# Shaping a nanobody against acetolactate synthase

The target was a protein annotated as acetolactate synthase, possibly a single domain of it. The site comprised several strands and neighboring loops, including both ends of the chain.

Target sequence: MKLAAALVLAATPALAIDVPSGQPVDLQEVLVDEIGAETWLRFRFTAPQIARDGGHIGHAQAGPDMAFLCDTLVIPYMAQYALAGDMIVISLADRVTEFGAVDPDATQFFEAFRVNGDTCIWEAL

Starting nanobody: QVQLVESGGGLVQAEGSLRLSCLVSGDISDNNALGWYRQAPGKQREFVARITGDGSTKYADSVRGRFTISKDNSKKTLYLQMGSLQPEDTAVYYCRLLFDDDYWGQGTQVTVSS

Modelled complex:
């Protein structure tokens, strides 16, 4: 398959993130993915409570969490590391997953955003 | 399990037209962003076009004005209308989900003869 020209940036924030649902989330990695002439930044998080088996957080609750992460973590992260992107893709997975690998047991949710100043503007699904 | 199945490829004369389809099946969220890529023999796979859930489109410069990407959500089908085809457009064409992890179709061959 085509390999994206992605740079893997270390995910190092040790700060606790209080998302609206109260669920625990941790940043797994940040990928820089080129889609044509556009740069898409993929912020991949783990969120065990979205699991189909044993979890209780569905997409309706996780959506606001991802929007909150965009405003409160992604925007500062981009400033700290001098990153720019045309699209921000935030994902939650119930376990650590490898980008580009199929994991049929994993639950993942995605939301996409564009940055406007200090805020993320949600893109329709 | 998600599957992407391309169709509509074939042999066409230069300056001809062809429409590719990509049927998206499986358990995915509606209105995912979708794209077309192509790979000519001995070359790396390259971006052709993408369409987002709101219908916004972007094209590679090499195809702008000649190709049109579209989708029909009711049929779960992505399209690529290719016009003014040239021999340089000869490639295997792949569809791809863009928001989800890296799902690709198997590809469909397009061959443009002079």
């Amino acid at each position: 398959m085509k390999l994206a020209a992605a740079l893997v940036l270390a995910a190092t924030p040790a700060l606790a993130i209080d998302v609206p649902s109260g669920q625990p989330v941790d940043l797994q990695e940040v990928l820089v993915d080129e889609i044509g002439a556009e740069t898409w930044l993929r912020f991949r998080f783990t969120a065990p409570q979205i699991a189909r088996d044993g979890g209780h957080i569905g997409h309706a609750q996780a959506g606001p969490d991802m929007a909150f992460l965009c405003d409160t973590l992604v925007i500062p992260y981009m400033a700290q590391y001098a990153l720019a992107g045309d699209m921000i893709v935030i994902s939650l997975a119930d376990r650590v997953t490898e980008f580009g690998a199929v994991d049929p047991d994993a639950t993942q949710f995605f939301e996409a955003f564009r940055v406007n100043g200090d805020t993320c503007i949600w893109e329709a699904l | 399990q998600v599957q992407l199945v391309e169709s509509g490829g074939g042999l066409v004369q230069a300056e001809g037209s062809l429409r590719l389809s990509c049927l998206v099946s499986g358990d995915i969220s509606d209105n995912n962003a979708l794209g077309w890529y192509r790979q000519a023999p001995g070359k790396q796979r390259e971006f052709v076009a993408r369409i987002t859930g709101d219908g916004s489109t972007k094209y590679a410069d090499s195809v702008r004005g000649r190709f049109t990407i579209s989708k029909d959500n009711s049929k779960k089908t992505l399209y690529l209308q290719m016009g003014s085809l040239q021999p340089e457009d000869t490639a295997v064409y792949y569809c791809r989900l863009l928001f989800d992890d890296d799902y690709w179709g198997q590809g469909t061959q397009v061959t443009v003869s002079s």

Each chain is numbered sequentially, without an antibody numbering scheme. All structures and effects described here came from computational prediction rather than measurement. Each step was compared with the working design, the best so far. Residues belong to the nanobody unless marked as the target's.

## Step 1: N31S+L98H

N31, in CDR1, grazed target L125. L98, in CDR3, lay against target I35 and W40 and made a backbone hydrogen bond to target R42. In our computational screen, N31S+L98H was predicted to weaken binding greatly. No reliable pose emerged, and both mutations were dropped. Polar histidine may have suited that hydrophobic patch poorly.

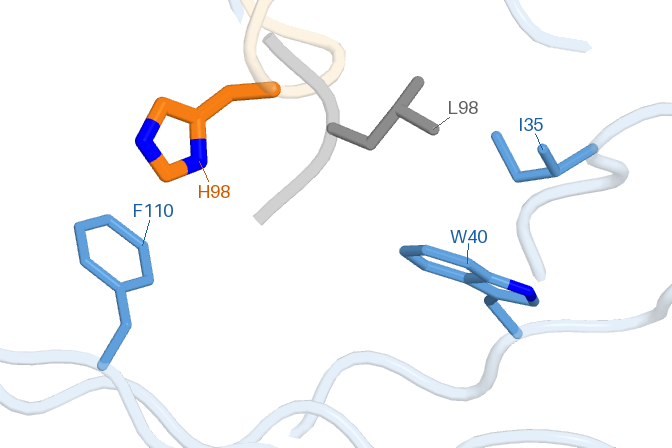
L98H laid onto the earlier pose near target I35, W40 and F110, with the old side chain gray, the new one orange and target residues blue. Here and below, any dashes link polar atoms that lie close in one sampled model; the description keeps to bonds found in a majority of the models.

## Step 2: G53W+D100I

G53, in CDR2, skimmed target A124 and L125, while D100, in CDR3, rested on target F110. Should G53W+D100I be made, predicted recognition would deteriorate sharply. The model found no convincing placement, leaving the cause unclear, and the starting design stayed.

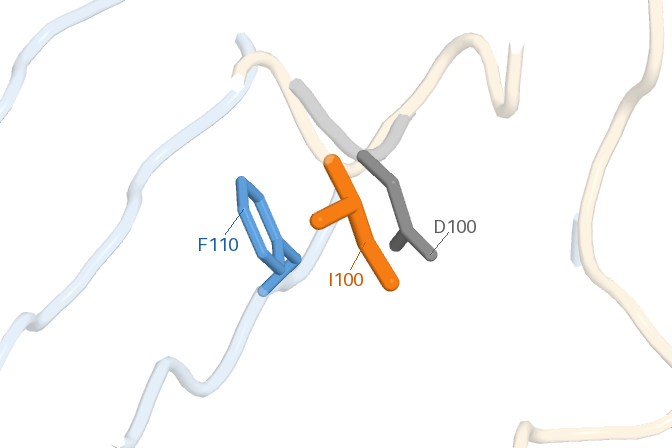
D100I beside target F110.

## Step 3: R50Y+F99V

R50, in CDR2, formed a salt bridge with target E38 but sat near the like charge of target R114. F99, in CDR3, contacted target W40, V89 and A112. The R50Y+F99V variant seemed, by prediction, to bind far more strongly, and became the working design.

Y50 hydrogen-bonded to target E38 and lay against target I35 and W40, plausibly gaining hydrophobic contact while relieving repulsion. The smaller V99 retained target W40, A112 and a backbone hydrogen bond to R42. D30 and N31 gained hydrogen bonds to the backbone of target L125 and A112, respectively.

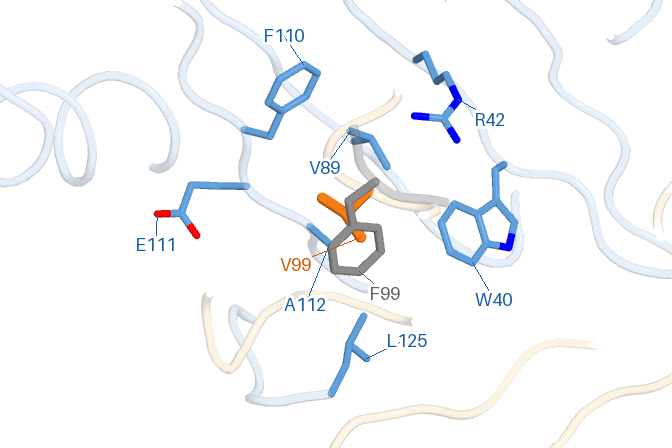
F99V among target W40, R42, V89 and A112.

## Step 4: N31T+N32M+D101Y

N31 hydrogen-bonded to the backbone of target A112 and E123, and N32 brushed target L125. D101, in CDR3, formed a salt bridge with target R42. Variant N31T+N32M+D101Y showed a large loss in predicted affinity and was discarded. It had no dependable pose, perhaps because two polar anchors disappeared together.

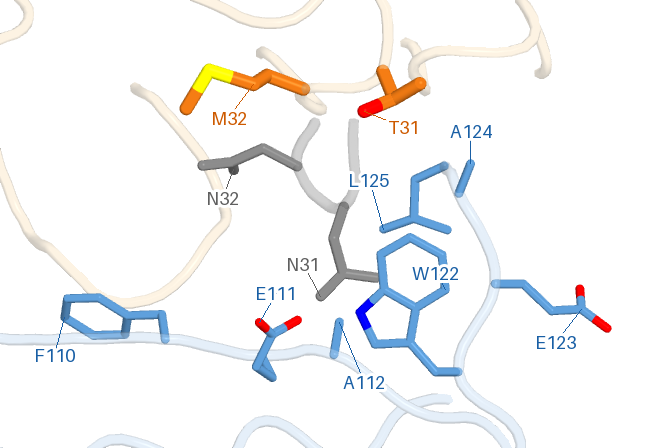
N31T+N32M laid onto the earlier pose near target A112, W122, E123 and L125.

## Step 5: G53M+D100N

G53 shared a backbone hydrogen bond with target L125, and D100 rested on target F110. Tighter binding was computed for G53M+D100N, which became the working design. M53 only grazed target L125, and N100 still met target F110, so the contacts did not explain the gain.

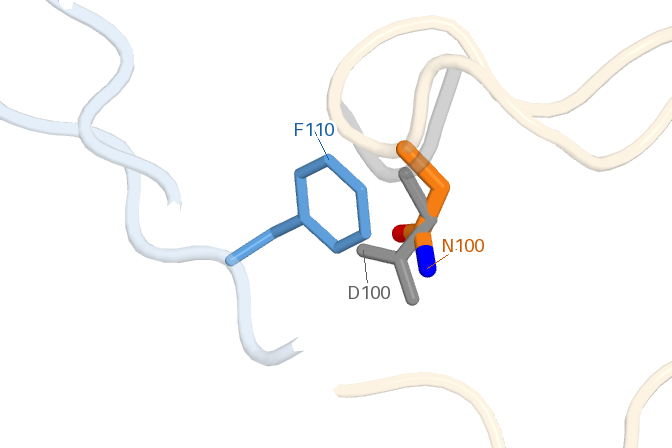
D100N beside target F110.

## Step 6: Y50R+V99I+D102N

Y50 contacted target I35, E38 and W40, and V99 met target W40 and A112. D102, in CDR3, hydrogen-bonded to target Q108 and touched target F110. In the screen, Y50R+V99I+D102N was predicted to weaken binding markedly and was rejected.

R50 paired with target E38, while K58 lost its own salt bridge there. I99 reached target V89, F110 and L125, and N102 moved to target G100 and A101. Losing tyrosine's hydrophobic contacts probably contributed.

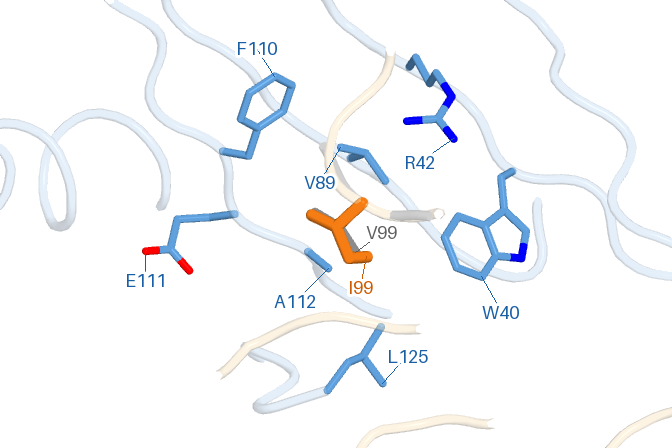
V99I among target W40, V89, F110 and L125.

## Step 7: N31V+T52F

N31 bonded to the backbone of target A112 and touched target W122, while T52, in CDR2, lay against target L125. With N31V+T52F, recognition would be expected to deteriorate severely. No trustworthy complex formed, and neither mutation was kept. Valine's side chain cannot hydrogen-bond, and phenylalanine may have crowded the target's tail.

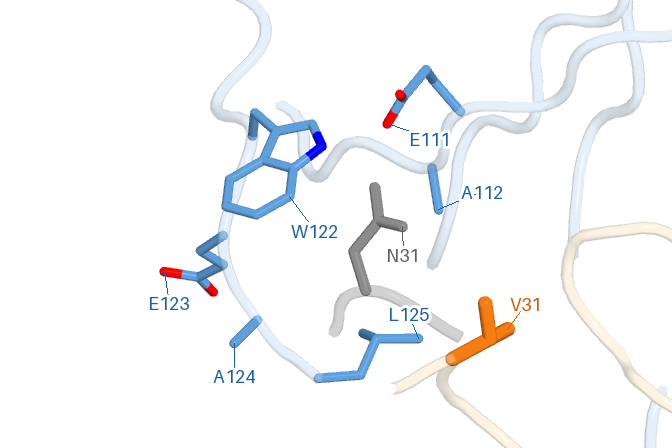
N31V laid onto the earlier pose near target A112 and W122.

## Step 8: Y50R+D102L

Y50 still spanned target I35, E38 and W40, and D102 met target Q108 and F110. In the model, Y50R+D102L appeared to bind much less strongly and was set aside. R50 lost target W40 and again took over K58's salt bridge to target E38, suggesting an exchange without benefit. L102 made only glancing contacts.

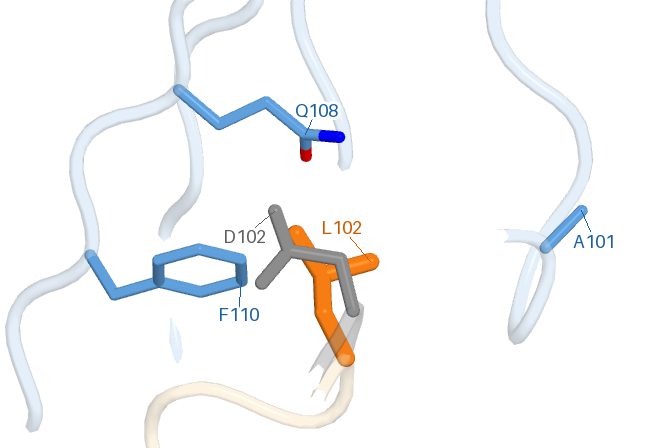
D102L near target A101, Q108 and F110.

## Step 9: N31Y+N100V+D101T

N31 engaged target A112 and W122, N100 touched target F110, and D101 now formed its salt bridge with target R44. Variant N31Y+N100V+D101T suffered a steep loss in computed affinity and was dropped. V100 retained target F110, but Y31 and T101 hardly reached the target. The pose shifted and V99 lost its backbone bond to target R42, possibly because the flanking polar anchors were gone.

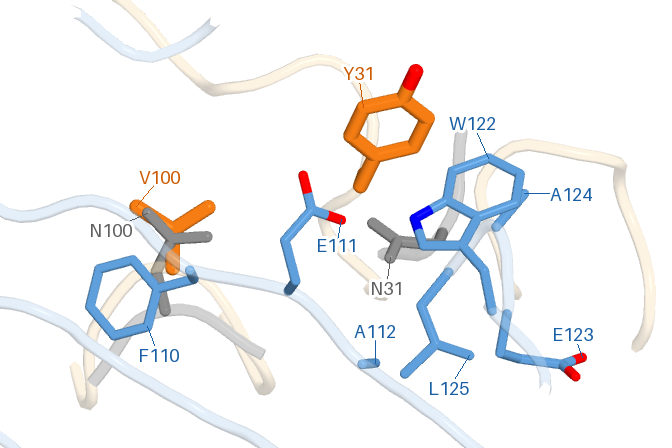
N31Y+N100V near target F110, A112, W122 and L125.

## Step 10: N32Y+D101M

N32 brushed target L125, while D101 paired with target R44 and contacted target F99 and F110. Much weaker binding was computed for N32Y+D101M, so the working design stood. Y32 added no firm contact, M101 merely skimmed target Q108, and N31 left target W122. The missing salt bridge was a likely cost.

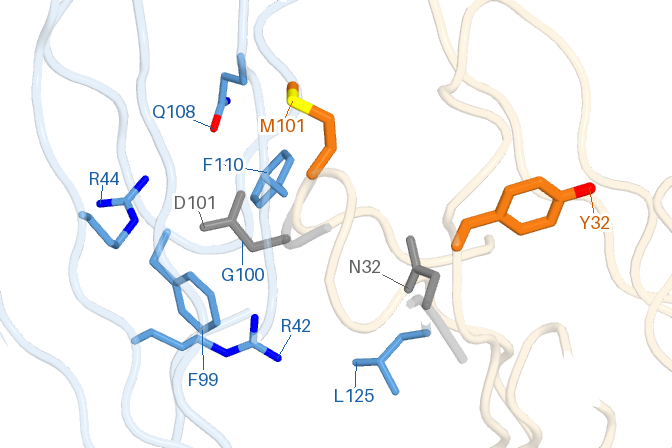
D101M+N32Y near target R44, Q108, F110 and L125.

## Step 11: D54E+R96K+L98I

D54, in CDR2, shared a backbone hydrogen bond with target L125. R96, in CDR3, sat near the like-charged target R42, and L98 contacted target I35 and W40. Our screen predicted that D54E+R96K+L98I would strengthen binding, and all three were carried forward.

E54 kept its bond and also reached target A124. I98 retained target W40 and its backbone bond to R42, while K96 had no persistent contact. Added contact or reduced repulsion may have helped, but neither was tested alone.

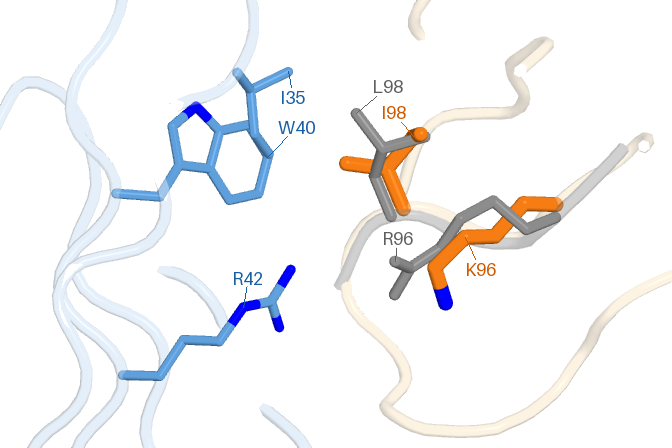
L98I+R96K near target I35, W40 and R42.

## Step 12: D30H+I98L+D101K

D30, in CDR1, bonded to the backbone of target L125, I98 touched target W40, and D101 paired with target R44. Should D30H+I98L+D101K be made, modelled recognition would deteriorate substantially, and the set was rejected. H30 met target W122, L98 regained target I35, and N31 lost its bonds to target A112 and W122. K101 formed no salt bridge, and its positive charge probably suited the nearby target arginines poorly.

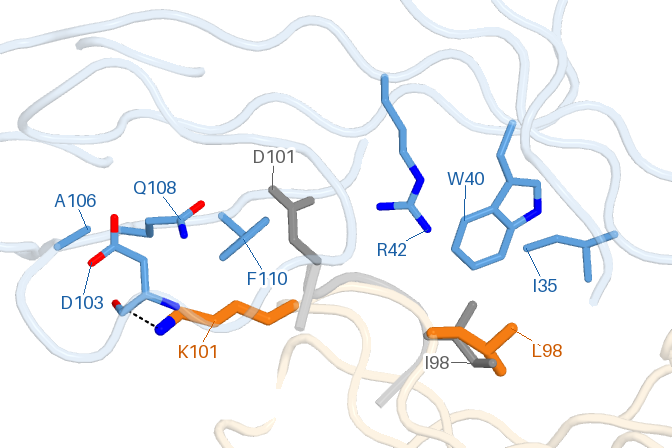
D101K+I98L near target W40, R42, R44 and F110.

## Step 13: M53I+E54M+K58R

M53 grazed target L125, E54 held target A124 and L125, and K58, in CDR2, paired with target E38. The M53I+E54M+K58R variant seemed to bind far less strongly in the prediction and was discarded. I53 gained a backbone bond to target L125, but M54 disengaged and CDR1's hydrogen bonds rearranged. R58 kept the salt bridge while approaching target R114, a possible source of repulsion.

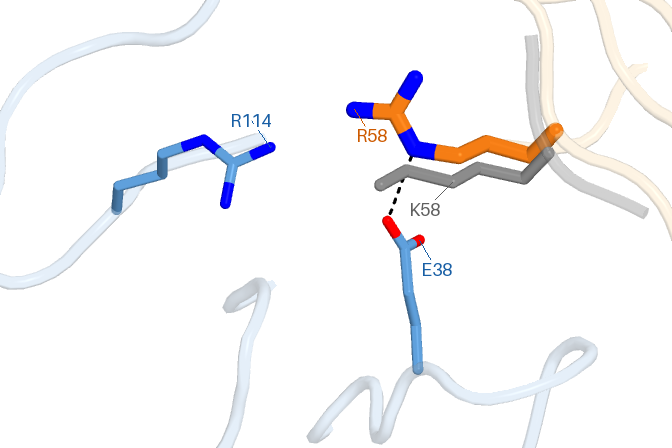
K58R near target E38 and R114.

## Step 14: N31S+K58R

N31 hydrogen-bonded to target W122 and the backbone of target A112 and E123, and K58 paired with target E38. Variant N31S+K58R gave a large loss in predicted affinity and was not retained. S31 only brushed target L125, apparently unable to replace the amide's bonds, and R58 again neared target R114.

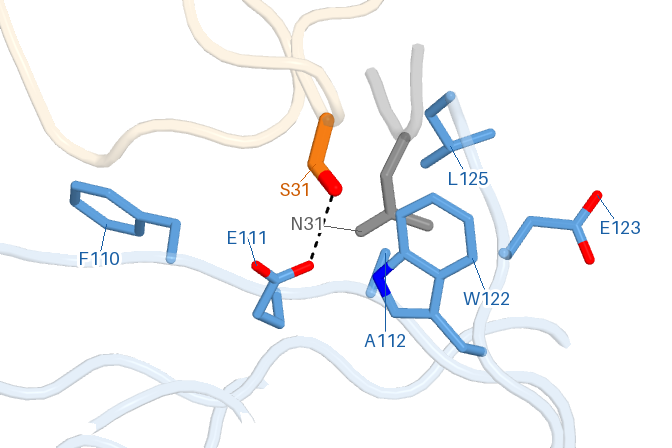
N31S near target A112, W122, E123 and L125.

## Step 15: N31L+N32L

N31 held the same hydrogen bonds, and N32 lightly touched target L125. Computed binding for N31L+N32L was far weaker, and both were dropped. L31 made no lasting contact, and L32 gained nothing. Leucine approximates asparagine's shape, so the result suggested that the polar amide mattered.

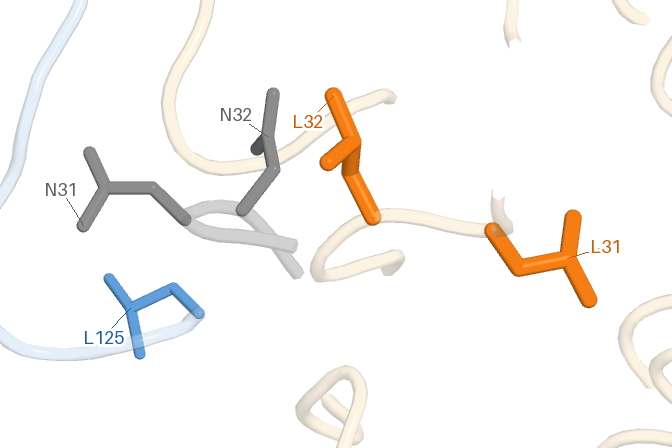
N31L+N32L near target L125, with the old binder laid onto the new pose.

## Step 16: T52E+E54I+V99D

T52 and E54 hydrogen-bonded to the backbone of target L125, and V99 nestled against target W40, V89 and A112. In the screen, T52E+E54I+V99D was predicted to weaken binding drastically and was abandoned. No credible pose remained. Burying aspartate among hydrophobic residues was probably costly.

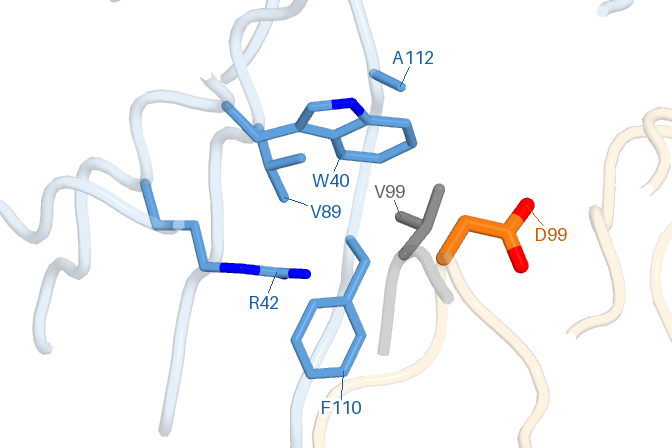
V99D laid onto the earlier pose among target W40, V89 and A112.

## Step 17: Y50N+D101L

Y50 contacted target I35, E38 and W40, and D101 paired with target R44. With Y50N+D101L, predicted recognition would deteriorate greatly, so the working design stayed. The model could not place this variant with confidence, plausibly because it lacked both the aromatic ring and the salt bridge.

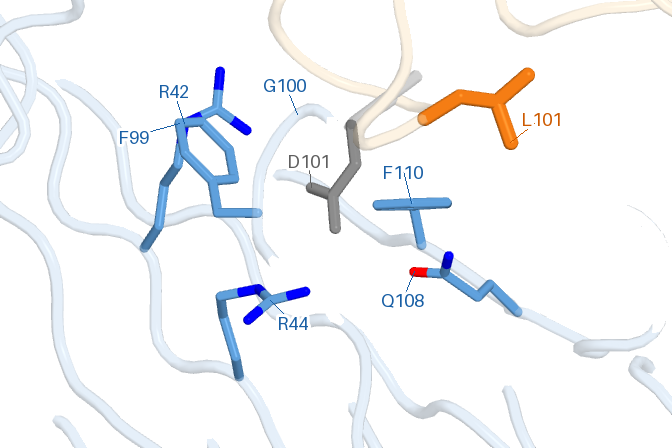
D101L near target R42, R44, F99 and F110.

## Step 18: K96R+N100D+D102R

K96 had no stable contact, N100 rested on target F110, and D102 only skimmed target A101, V102 and Q108. The K96R+N100D+D102R variant appeared to bind more strongly in the model and was adopted.

The longer R102 lay against target A101, Q108 and F110, a plausible source of the gain. D100 kept target F110, and N31 shifted from target A112 toward A124 and L125. R96 again neared target R42, so that repulsion was apparently tolerable.

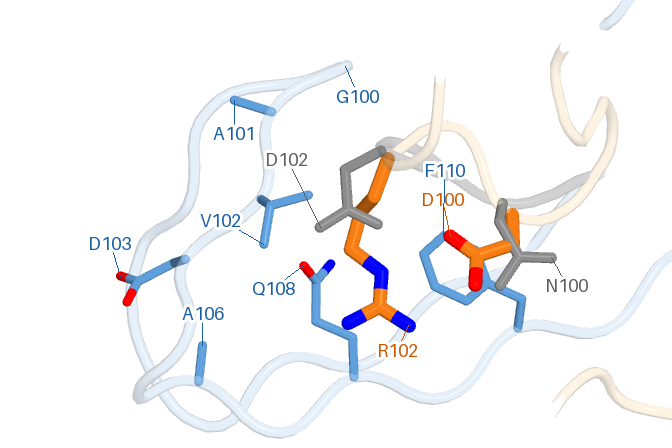
D102R+N100D near target A101, Q108 and F110.

## What the predictions favor

The best design came from step 18 and carried R50Y+G53M+D54E+L98I+F99V+D102R relative to the start. Its interface was modelled with confidence, and its predicted binding was far stronger.

Final nanobody: QVQLVESGGGLVQAEGSLRLSCLVSGDISDNNALGWYRQAPGKQREFVAYITMEGSTKYADSVRGRFTISKDNSKKTLYLQMGSLQPEDTAVYYCRLIVDDRYWGQGTQVTVSS

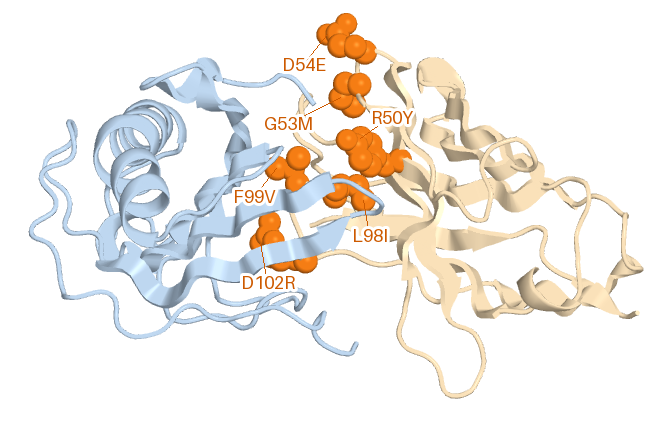
The final complex, with the target pale blue, the nanobody pale orange and side chains differing from the start as orange spheres.

Because mutations came in groups, individual preferences remain inferences. At the hydrophobic patch around target I35 and W40, the predictions favored tyrosine at 50 and aliphatic residues at 98 and 99, whose backbones bonded to target R42. Framework F47 adjoined this patch, and lysine at 58 paired with target E38.

The target's tail, W122 to L125, favored hydrogen bonding from asparagine at 31, supported by the backbones of A33 and M53 and contact from T52. Across CDR3, the predictions favored aspartate at 101 to meet target R42 or R44, aspartate or asparagine at 100 beside target F110, and arginine at 102.

They argued against replacing N31, Y50 or D101, since every variant that did so fared much worse. Polar side chains at 98 or 99, bulky residues at 32, and arginine at 58 near target R114 also appeared only in variants predicted to bind far more weakly.